Designing a nanobody against yeast MTC2

The starting design is a 123-residue nanobody, modelled with all three CDR loops against a loop-rich surface of Maintenance of telomere capping protein 2 (MTC2) from Saccharomyces cerevisiae. Every structure and every verdict on binding here comes from computation, not from experiment.

Target sequence: MGDHNLPDFQTCLKFSVTAKKSFLCMYRDSVSKEKLASSMPSTCDIQLKRAINDAYPGGGIKVTVLNSTTASLDSLATTHVKEFEIVIIPDINSLLQPDQAKLVKIMRDCTVAIEKAQSTRIFIGVVHWNNPVQPSGAAKDGDEAGKPAPKTRIFLPTSLRMGAWLKHKFWFACAPPYLDFESSTESSINTRANNSIGMAEEEKQEPESKRSIILNEEANLNDVFVGSTVRRYILDIMVHLRTHRLTYNAKAGGVYTNSLDDVVLLSRLIGLHSGKMFVSPSHVKEASRWYFPMHLELVQRSSMDSSLLYGSDPNLVDEMLEKLAKIKCEEVNEFENPLFLESLVVKNVLSKVVPPV

Starting nanobody: EVQLVESGGRLVRTGGSLRLSCAASGFTFSNYTMGWFRQAPGKEREVVAAISYSGGSTWHADFVKGRFTISRDNAKNTVYLQMNSLKPEDTAVYYCAAEPYFGTLEDWTYDYWGQGTQVTVSS

Structure prediction before any mutation:
Amino acid sequence: MGDHNLPDFQTCLKFSVTAKKSFLCMYRDSVSKEKLASSMPSTCDIQLKRAINDAYPGGGIKVTVLNSTTASLDSLATTHVKEFEIVIIPDINSLLQPDQAKLVKIMRDCTVAIEKAQSTRIFIGVVHWNNPVQPSGAAKDGDEAGKPAPKTRIFLPTSLRMGAWLKHKFWFACAPPYLDFESSTESSINTRANNSIGMAEEEKQEPESKRSIILNEEANLNDVFVGSTVRRYILDIMVHLRTHRLTYNAKAGGVYTNSLDDVVLLSRLIGLHSGKMFVSPSHVKEASRWYFPMHLELVQRSSMDSSLLYGSDPNLVDEMLEKLAKIKCEEVNEFENPLFLESLVVKNVLSKVVPPV
Amino acid sequence: EVQLVESGGRLVRTGGSLRLSCAASGFTFSNYTMGWFRQAPGKEREVVAAISYSGGSTWHADFVKGRFTISRDNAKNTVYLQMNSLKPEDTAVYYCAAEPYFGTLEDWTYDYWGQGTQVTVSS
Repeated sequence: MGDHNLPDFQTCLKFSVTAKKSFLCMYRDSVSKEKLASSMPSTCDIQLKRAINDAYPGGGIKVTVLNSTTASLDSLATTHVKEFEIVIIPDINSLLQPDQAKLVKIMRDCTVAIEKAQSTRIFIGVVHWNNPVQPSGAAKDGDEAGKPAPKTRIFLPTSLRMGAWLKHKFWFACAPPYLDFESSTESSINTRANNSIGMAEEEKQEPESKRSIILNEEANLNDVFVGSTVRRYILDIMVHLRTHRLTYNAKAGGVYTNSLDDVVLLSRLIGLHSGKMFVSPSHVKEASRWYFPMHLELVQRSSMDSSLLYGSDPNLVDEMLEKLAKIKCEEVNEFENPLFLESLVVKNVLSKVVPPV
Repeated sequence: EVQLVESGGRLVRTGGSLRLSCAASGFTFSNYTMGWFRQAPGKEREVVAAISYSGGSTWHADFVKGRFTISRDNAKNTVYLQMNSLKPEDTAVYYCAAEPYFGTLEDWTYDYWGQGTQVTVSS
């Protein structure tokens, strides 16, 4: 089961181009920096450009790299091009809050332009994340009870260094493309990308005629049926995520009403990719595993859990957070997924919500 | 143990220049957003400038824009504040601070603080 890993870049790219949605790509920072220092240029923007060109070799997609600087953001705002444009932001989580707010406004304007059929511009935000670090100890340790109260910034949920407003402009996060830069043979890149992440199991190799049907996905996407019971199932998942013990209720757990439209759209894409013209509960579960981990807002300490303030036992909340801290420190490195804990919350909710028959 | 040590504060004349430095230790410097704050006597502490962990994103308060420049050297674990065209209103204790997030520019989001260095601008 690939629910511990980020979805593969190639499938995420195809879905995002078809749906005209922006997405994040998660790069492990230490690996990327070391490869950049070598003689082979292996920066994330070069890898992403190559992967996009390999997926769409006929042209028709313009790829632009936007430096994550204040000046670059100011320059972006004014163009409408006829080509489908993908803007790569190589270090999106290095932006300070004022620049993140500027980018939100730019992306909102791009969404309006898509709706008006004036231009199509989507974004790939590259998030650089580090290995989990040991908590930086202040002199103040936990209290007399011996419980490790987080007096320092112990970050149970992985911070992406992105504000919630910016995160919600991207519908999911994926693994970086697996490319062999030393080889330019045509067979090495697309084969490896398909084999690296678990979405490949829904459909086997298709004959050419079935691939042509799949490649007409934009034309067929609106025809994928979503029944009312399936819509209620998505809403039930959202309610359970908002009210989950580990989610920060003051921010709806990061699950807003517009999440329904995105999960419906992603479920349609998953269904269509598997050769179906309808959405099943299994498509919804997979869409939920892709979508929600990036958006969840988890409780980091007992003071953030307002549902426990009156008559609740803060020691029980602190015990739960201590257990989650151990899981985070041990598991994030194994699975190469900074959203591992969020994915476990989603898995827990999906196990409890009864799907429609 | 985390330490932030400011240096370079002194008395200068109006129109002069000064460079503040802040040496960091005890944490992975390249993972932290760095800020310069100042507090004049009888006034609230206010943000002067901030710089992202990579150095690619910077911010400067309007009252110092064009005069002050924040920079960092991740190889030396040091953040700098170049202050030009100094005015008597710039007289304050200047603090270096660090936070592991995306720089909300609010002093309460900063985890680690230096002791401060006094800058005095005489007429």

Numbering is sequential along each chain and follows no antibody scheme. In CDR1, N31 hydrogen-bonds to target N130 and R161. In CDR2, S52 lies against target S94 and L96, Y53 hydrogen-bonds to target D91 and N93, and W59 rests on target P98. In CDR3, L105 shares that proline, while F102 makes a backbone hydrogen bond with target Q97 and covers target R161, M162 and G163. Each candidate adds mutations to the baseline, the best nanobody so far.

What happens with T33A+G103S, given that T33 only grazes target L96, and G103 grazes target L96, Q97 and P98? The pair is computed to be strongly unfavorable and is dropped. The nanobody can no longer be placed reliably. Perhaps CDR3 needs the small size or flexibility of glycine, though this candidate alone cannot separate the mutations.

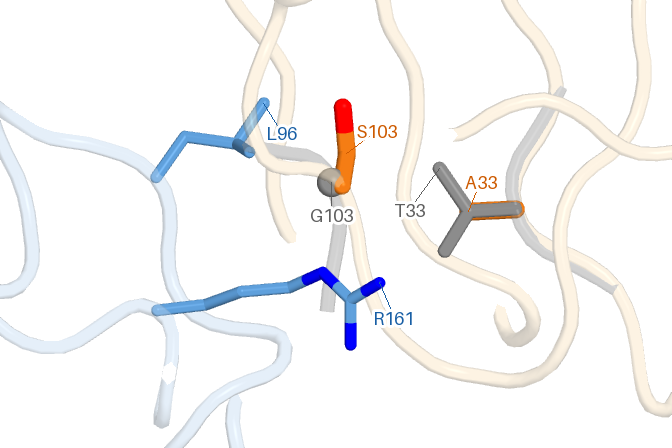
G103S and T33A near target L96 and R161, with the old binder laid onto the new pose, old side chains gray, new ones orange and target residues blue. In every panel, a dashed line is a polar contact in that particular model; only those that persist from model to model count as bonds in the text.

How about T33A+F102L, which trims the same threonine and replaces the ring lying on target Q97, Q100 and R161 through G163? This is computed to be probably unfavorable, so the baseline stays. Leucine keeps the backbone bond but no longer packs against target Q97 or Q100. The pose shifts and binder W59 leaves target P98, so lost packing may be the cost.

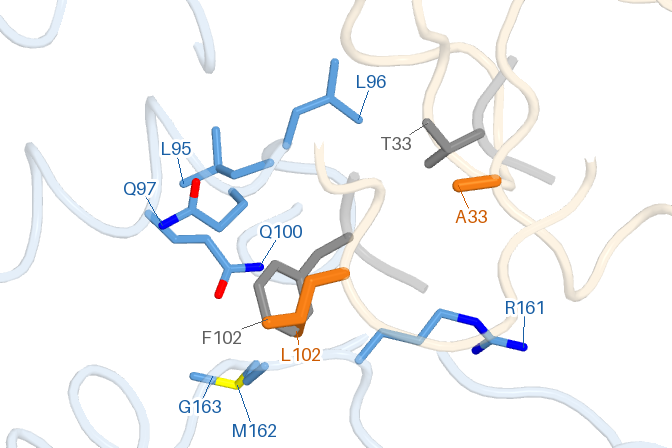
F102L and T33A with target L96, Q97, Q100 and R161 through G163.

What does T33A+G55S do, when G55 has no lasting contact with the target? It is computed to be neutral and is not kept. Neither new residue engages the target, though binder Y53 loses its bond to target N93. Since T33A is tolerated here, G103S becomes the likelier cause of the earlier loss of the pose.

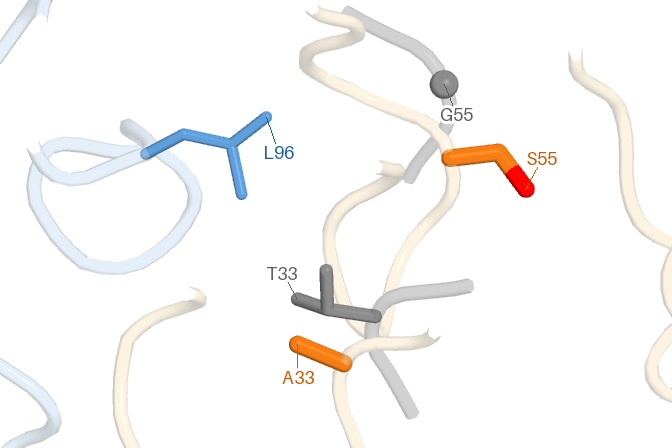
T33A and G55S with target L96.

What should we expect from T33A+Y53W+S54R+P100S+D111Q? Y53 bonds to target D91 and N93; T33 brushes target L96, S54 target D91 and S94, and P100 target R161; D111 has no steady partner. The set is computed to be favorable and becomes the baseline. In a shifted pose, R54 forms salt bridges with target D29 and D91, and W53 lies on target H128 and R161, while binder F102 loses its backbone bond. A positive charge between two carboxylates is a plausible explanation, but no single mutation is isolated.

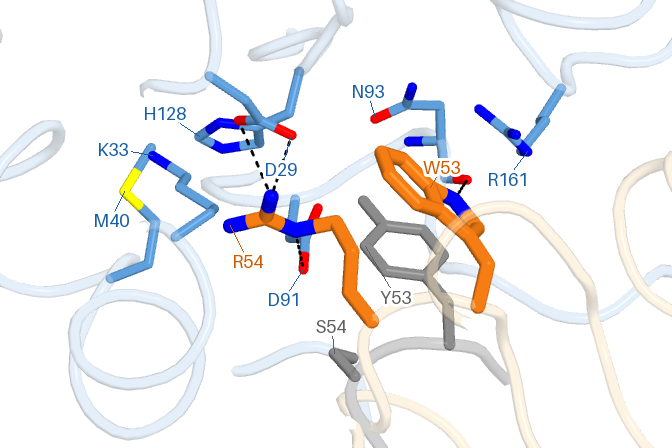
Y53W and S54R among target D29, D91, N93, H128 and R161.

Where does A33N+W53Y+F102L lead? A33 has no stable contact, W53 meets target N93, H128 and R161, and F102 still covers its original patch. The result is computed to be favorable, and all three are carried forward. N33 grazes target L96 and R161, Y53 rests on target S94 and R161, and L102 restores the backbone bond to target Q97. F102L earlier belonged to a probable loss, so its value may depend on its neighbors.

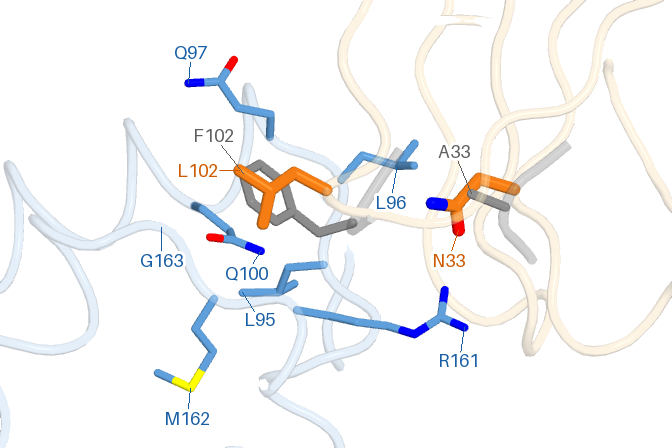
F102L and A33N with target L96, Q97, Q100 and R161 through G163.

How does S100P+L102M+D107K fare? The backbone of S100 bonds to target R161, L102 holds target Q97 and R161 through G163, and D107 has no regular partner. It is computed to be slightly unfavorable and is set aside. The new residues repeat the old contacts, and binder Y101 adds a backbone bond to target R161, so the contacts do not explain the decline.

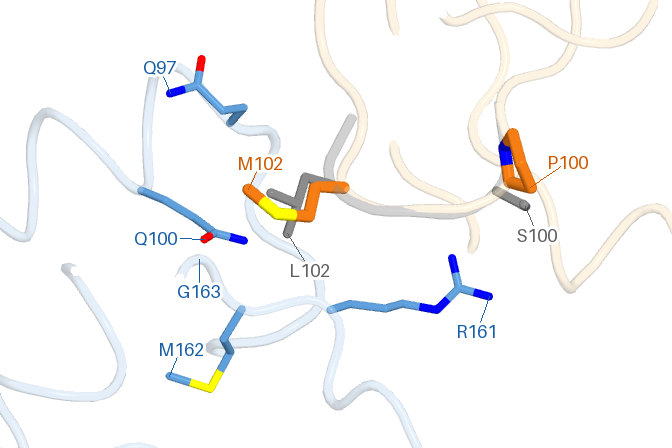
L102M and S100P with target Q97, Q100 and R161 through G163.

And S52N+S100P+L102M, which changes the same two CDR3 residues along with the serine against target S94 and L96? This too is computed to be slightly unfavorable, leaving the baseline in place. N52 keeps the serine's contacts, but the pose moves, M102 loses target Q97 and G163, and binder R54 leaves target H128. A looser CDR3 fit may be responsible.

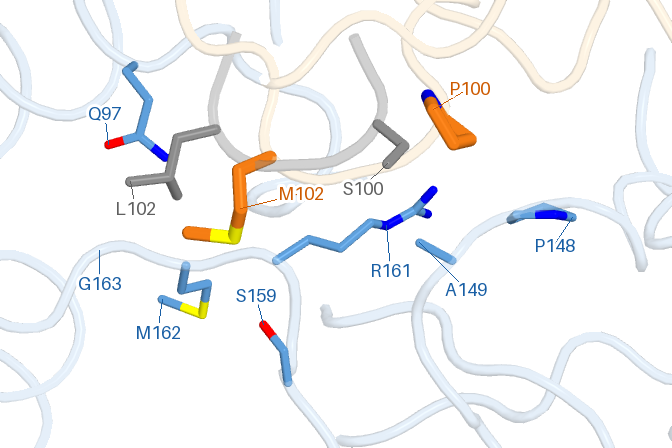
L102M and S100P with target Q97, S159 and R161 through G163.

What if the combination is G56D+S100P+L102M, replacing a glycine that skims target S68 and T69? Again it is computed to be slightly unfavorable and is discarded. D56 bonds to target S94 but sits near the like charge of target D91, and the hydrogen bonds of CDR2 rearrange. Repulsion could contribute, although three similar results also cast suspicion on the shared S100P+L102M pair.

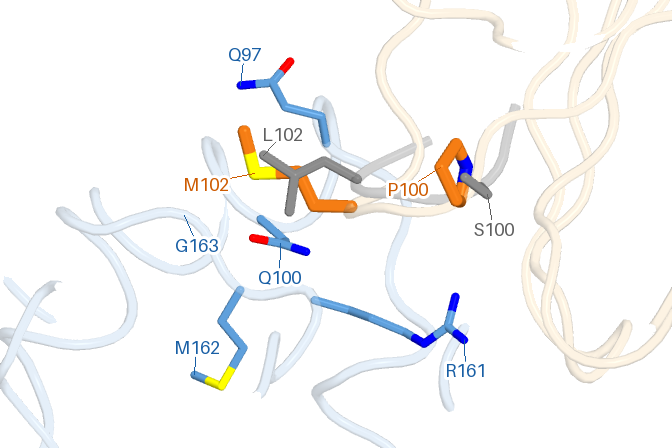
L102M and S100P beside target Q97, Q100 and R161 through G163.

What does T58Y do alone, where threonine lightly touches target T70, L96 and D99? The computed effect is neutral, and the baseline holds. Y58 lies against target T70 and bonds to it through the backbone, as does binder G56. However, binder S52 lets go of target S94 and binder R54 of target H128, so gains and losses may cancel.

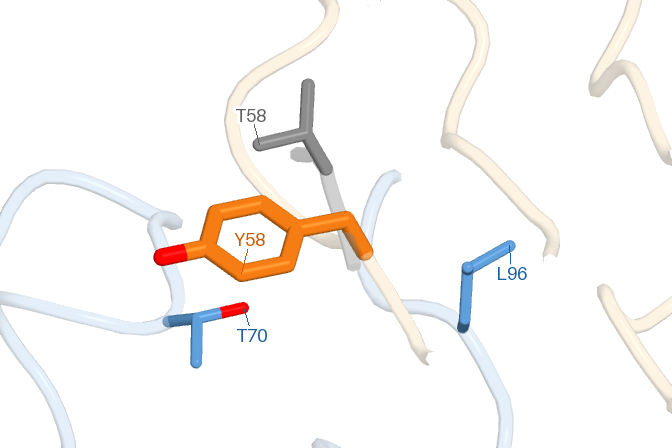
T58Y with target T70 and L96.

What about W108S, at a CDR3 tryptophan with no steady hold on the target? It is computed to be slightly favorable and joins the baseline. Serine makes no lasting contact either, so the interface offers no direct explanation. An effect on the loop's shape is one possibility.

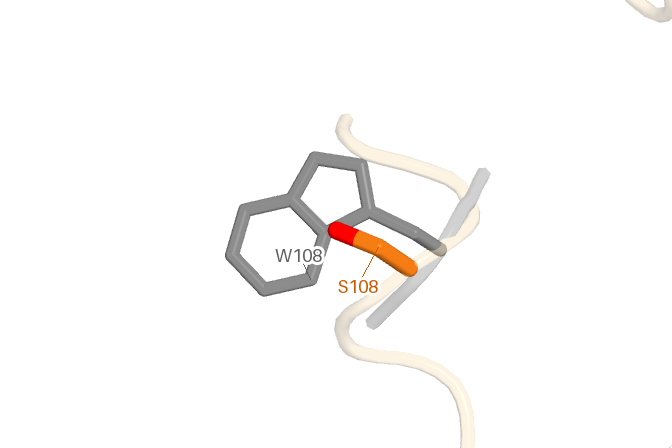
W108S, with no target residue near enough to draw.

On this baseline, how does T58Y+T104S compare, with T58 still grazing target T70, L96 and D99 and T104 resting on target Q97? It is computed to be about even and is not adopted. Y58 again engages target T70, but S104 scarcely reaches target Q97. Losing threonine's methyl group, along with some CDR2 contacts, may offset the gain.

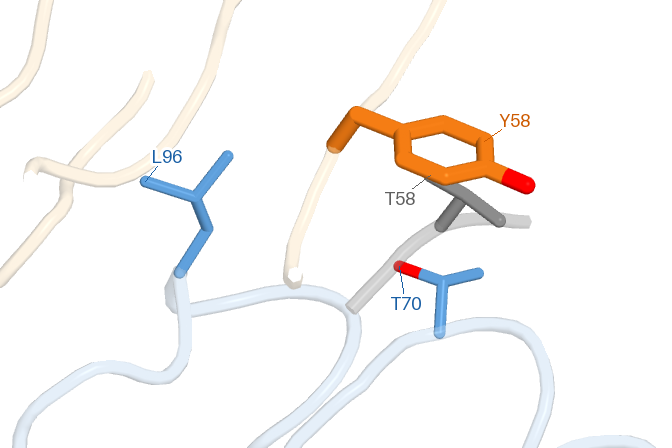
T58Y beside target T70 and L96.

What if T58Y replaces that lightly touching threonine while T104 stays? The outcome is again computed to be neutral, with no change of baseline. The contacts with target T70 return, but binder S52 loses packing on target S94, Y53 its bond to target N93, and R54 its salt bridge to target D29. CDR2 seems to trade one hold for another.

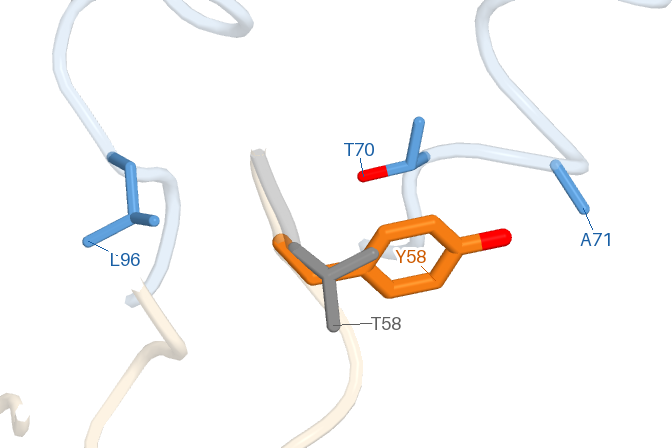
T58Y with target T70, A71 and L96, the old binder laid onto the new pose.

How about T58Y+S100P, pairing that mutation with one at a serine that now only brushes target R161? This is computed to be slightly favorable, and both are kept. Binder Y58 and G56 bond to target T70, and the backbone of P100 bonds to target R161. Since T58Y alone is neutral, proline appears to tip the balance here, perhaps by stiffening CDR3. Its earlier setbacks all included L102M.

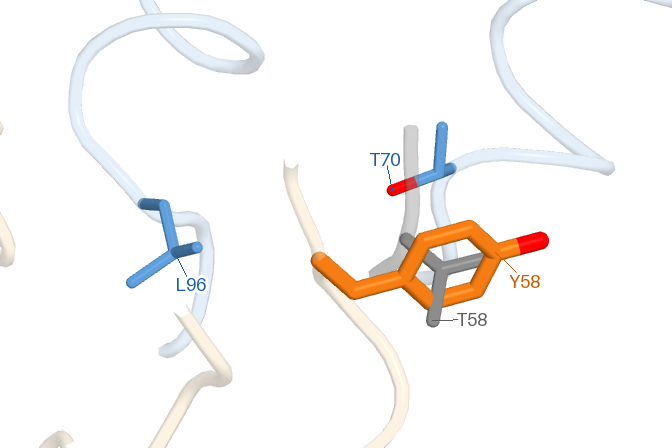
T58Y with target T70 and L96.

What follows from Y58I+T104S+S108H, when Y58 holds target T70, T104 lies on target Q97 and S108 has no partner? The computed result is essentially unchanged, so the baseline remains. I58 merely grazes target L96 and the bonds to target T70 disappear, but S104 bonds to target Q97 and binder Y53 regains target N93. These polar contacts may compensate.

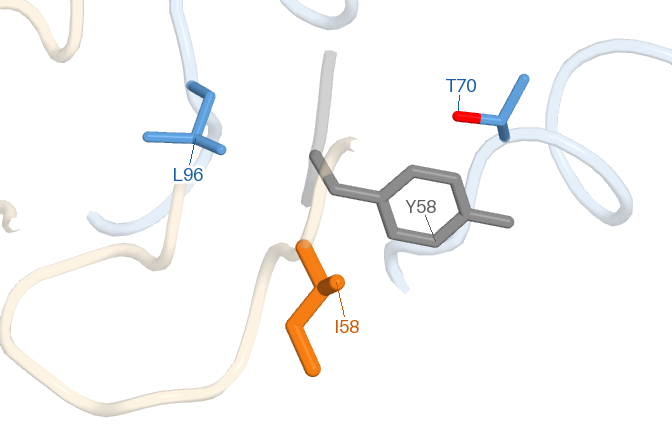
Y58I with target T70 and L96.

What about S57H+W59I+G103F? S57 lies against target L95 and bonds to target L96 and D99, W59 covers target P98, and G103 pairs its backbone with that of target Q97. The set is computed to be strongly unfavorable and is rejected. No reliable pose emerges. Bulky replacements for two small residues may crowd the interface, and losing the tryptophan may remove packing, but the blame cannot be divided.

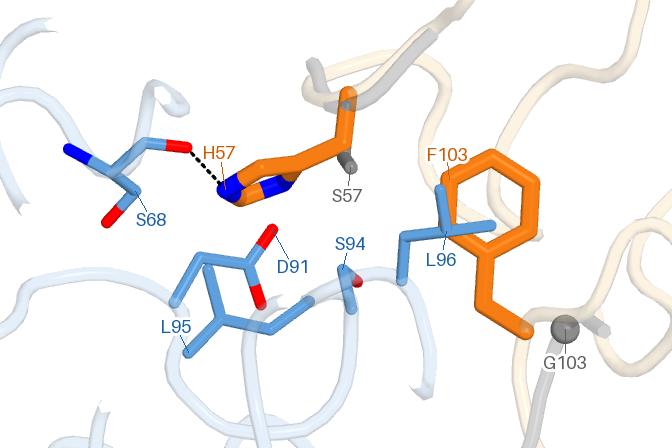
S57H and G103F with target S68, D91 and S94 through L96, the old binder laid onto the new pose.

How does N31Y+Y58T+S108W turn out, given backbone bonds from N31 to target R161 and from Y58 to target T70, and no contact from S108? It is computed to be slightly unfavorable and is not retained. Y31 keeps its bond and reaches target P132, while the bonds to target T70 are lost and W108 finds no partner. Undoing two previously accepted mutations may outweigh the new packing.

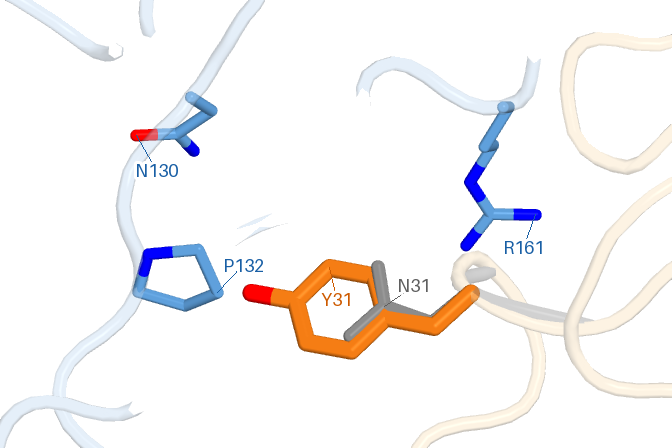
N31Y with target N130, P132 and R161, the old binder laid onto the new pose.

The best design overall is therefore the baseline reached with T58Y+S100P. It differs from the start by T33N+S54R+T58Y+F102L+W108S+D111Q, since positions 53 and 100 have returned to their original residues. It is computed to be far more favorable than the start, with a confidently predicted interface.

Final nanobody: EVQLVESGGRLVRTGGSLRLSCAASGFTFSNYNMGWFRQAPGKEREVVAAISYRGGSYWHADFVKGRFTISRDNAKNTVYLQMNSLKPEDTAVYYCAAEPYLGTLEDSTYQYWGQGTQVTVSS

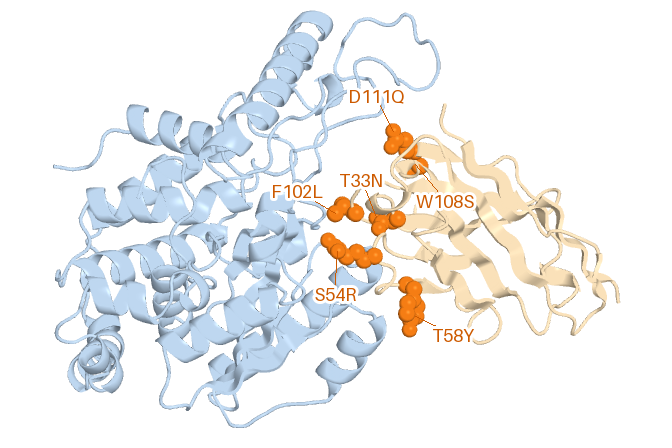
The whole final complex, with the target pale blue, the binder pale orange and side chains that differ from the start as orange spheres.

So what does MTC2 want from a binder? The predictions favor gripping the target stretch from D91 to D99 with CDR2 and CDR3 while covering target R161 through G163. In CDR2, they favor small polar serines at 52 and 57, an aromatic ring at 53 against target R161, arginine at 54 facing acidic target D91, and tryptophan at 59 over target P98. Tyrosine at 58 adds contact with target T70 but appears replaceable.

In CDR3, the predictions favor proline at 100, tyrosine at 101 against target F155, leucines at 102 and 105, and glycine at 103, with the backbones of 102 and 103 bonding to target Q97. Serine is slightly preferred to tryptophan at 108. CDR1 supports the fit through N31 at target R161 and N33 at target L96.

Most of these preferences come from grouped mutations or retained contacts, so they describe a combination more securely than any one residue. The predictions argue mildly against methionine at binder position 102 and an acidic side chain near target D91. They argue most strongly against crowding the target's L95 to P98 segment: both candidates that replace binder G103, each alongside other mutations, lose a reliable pose.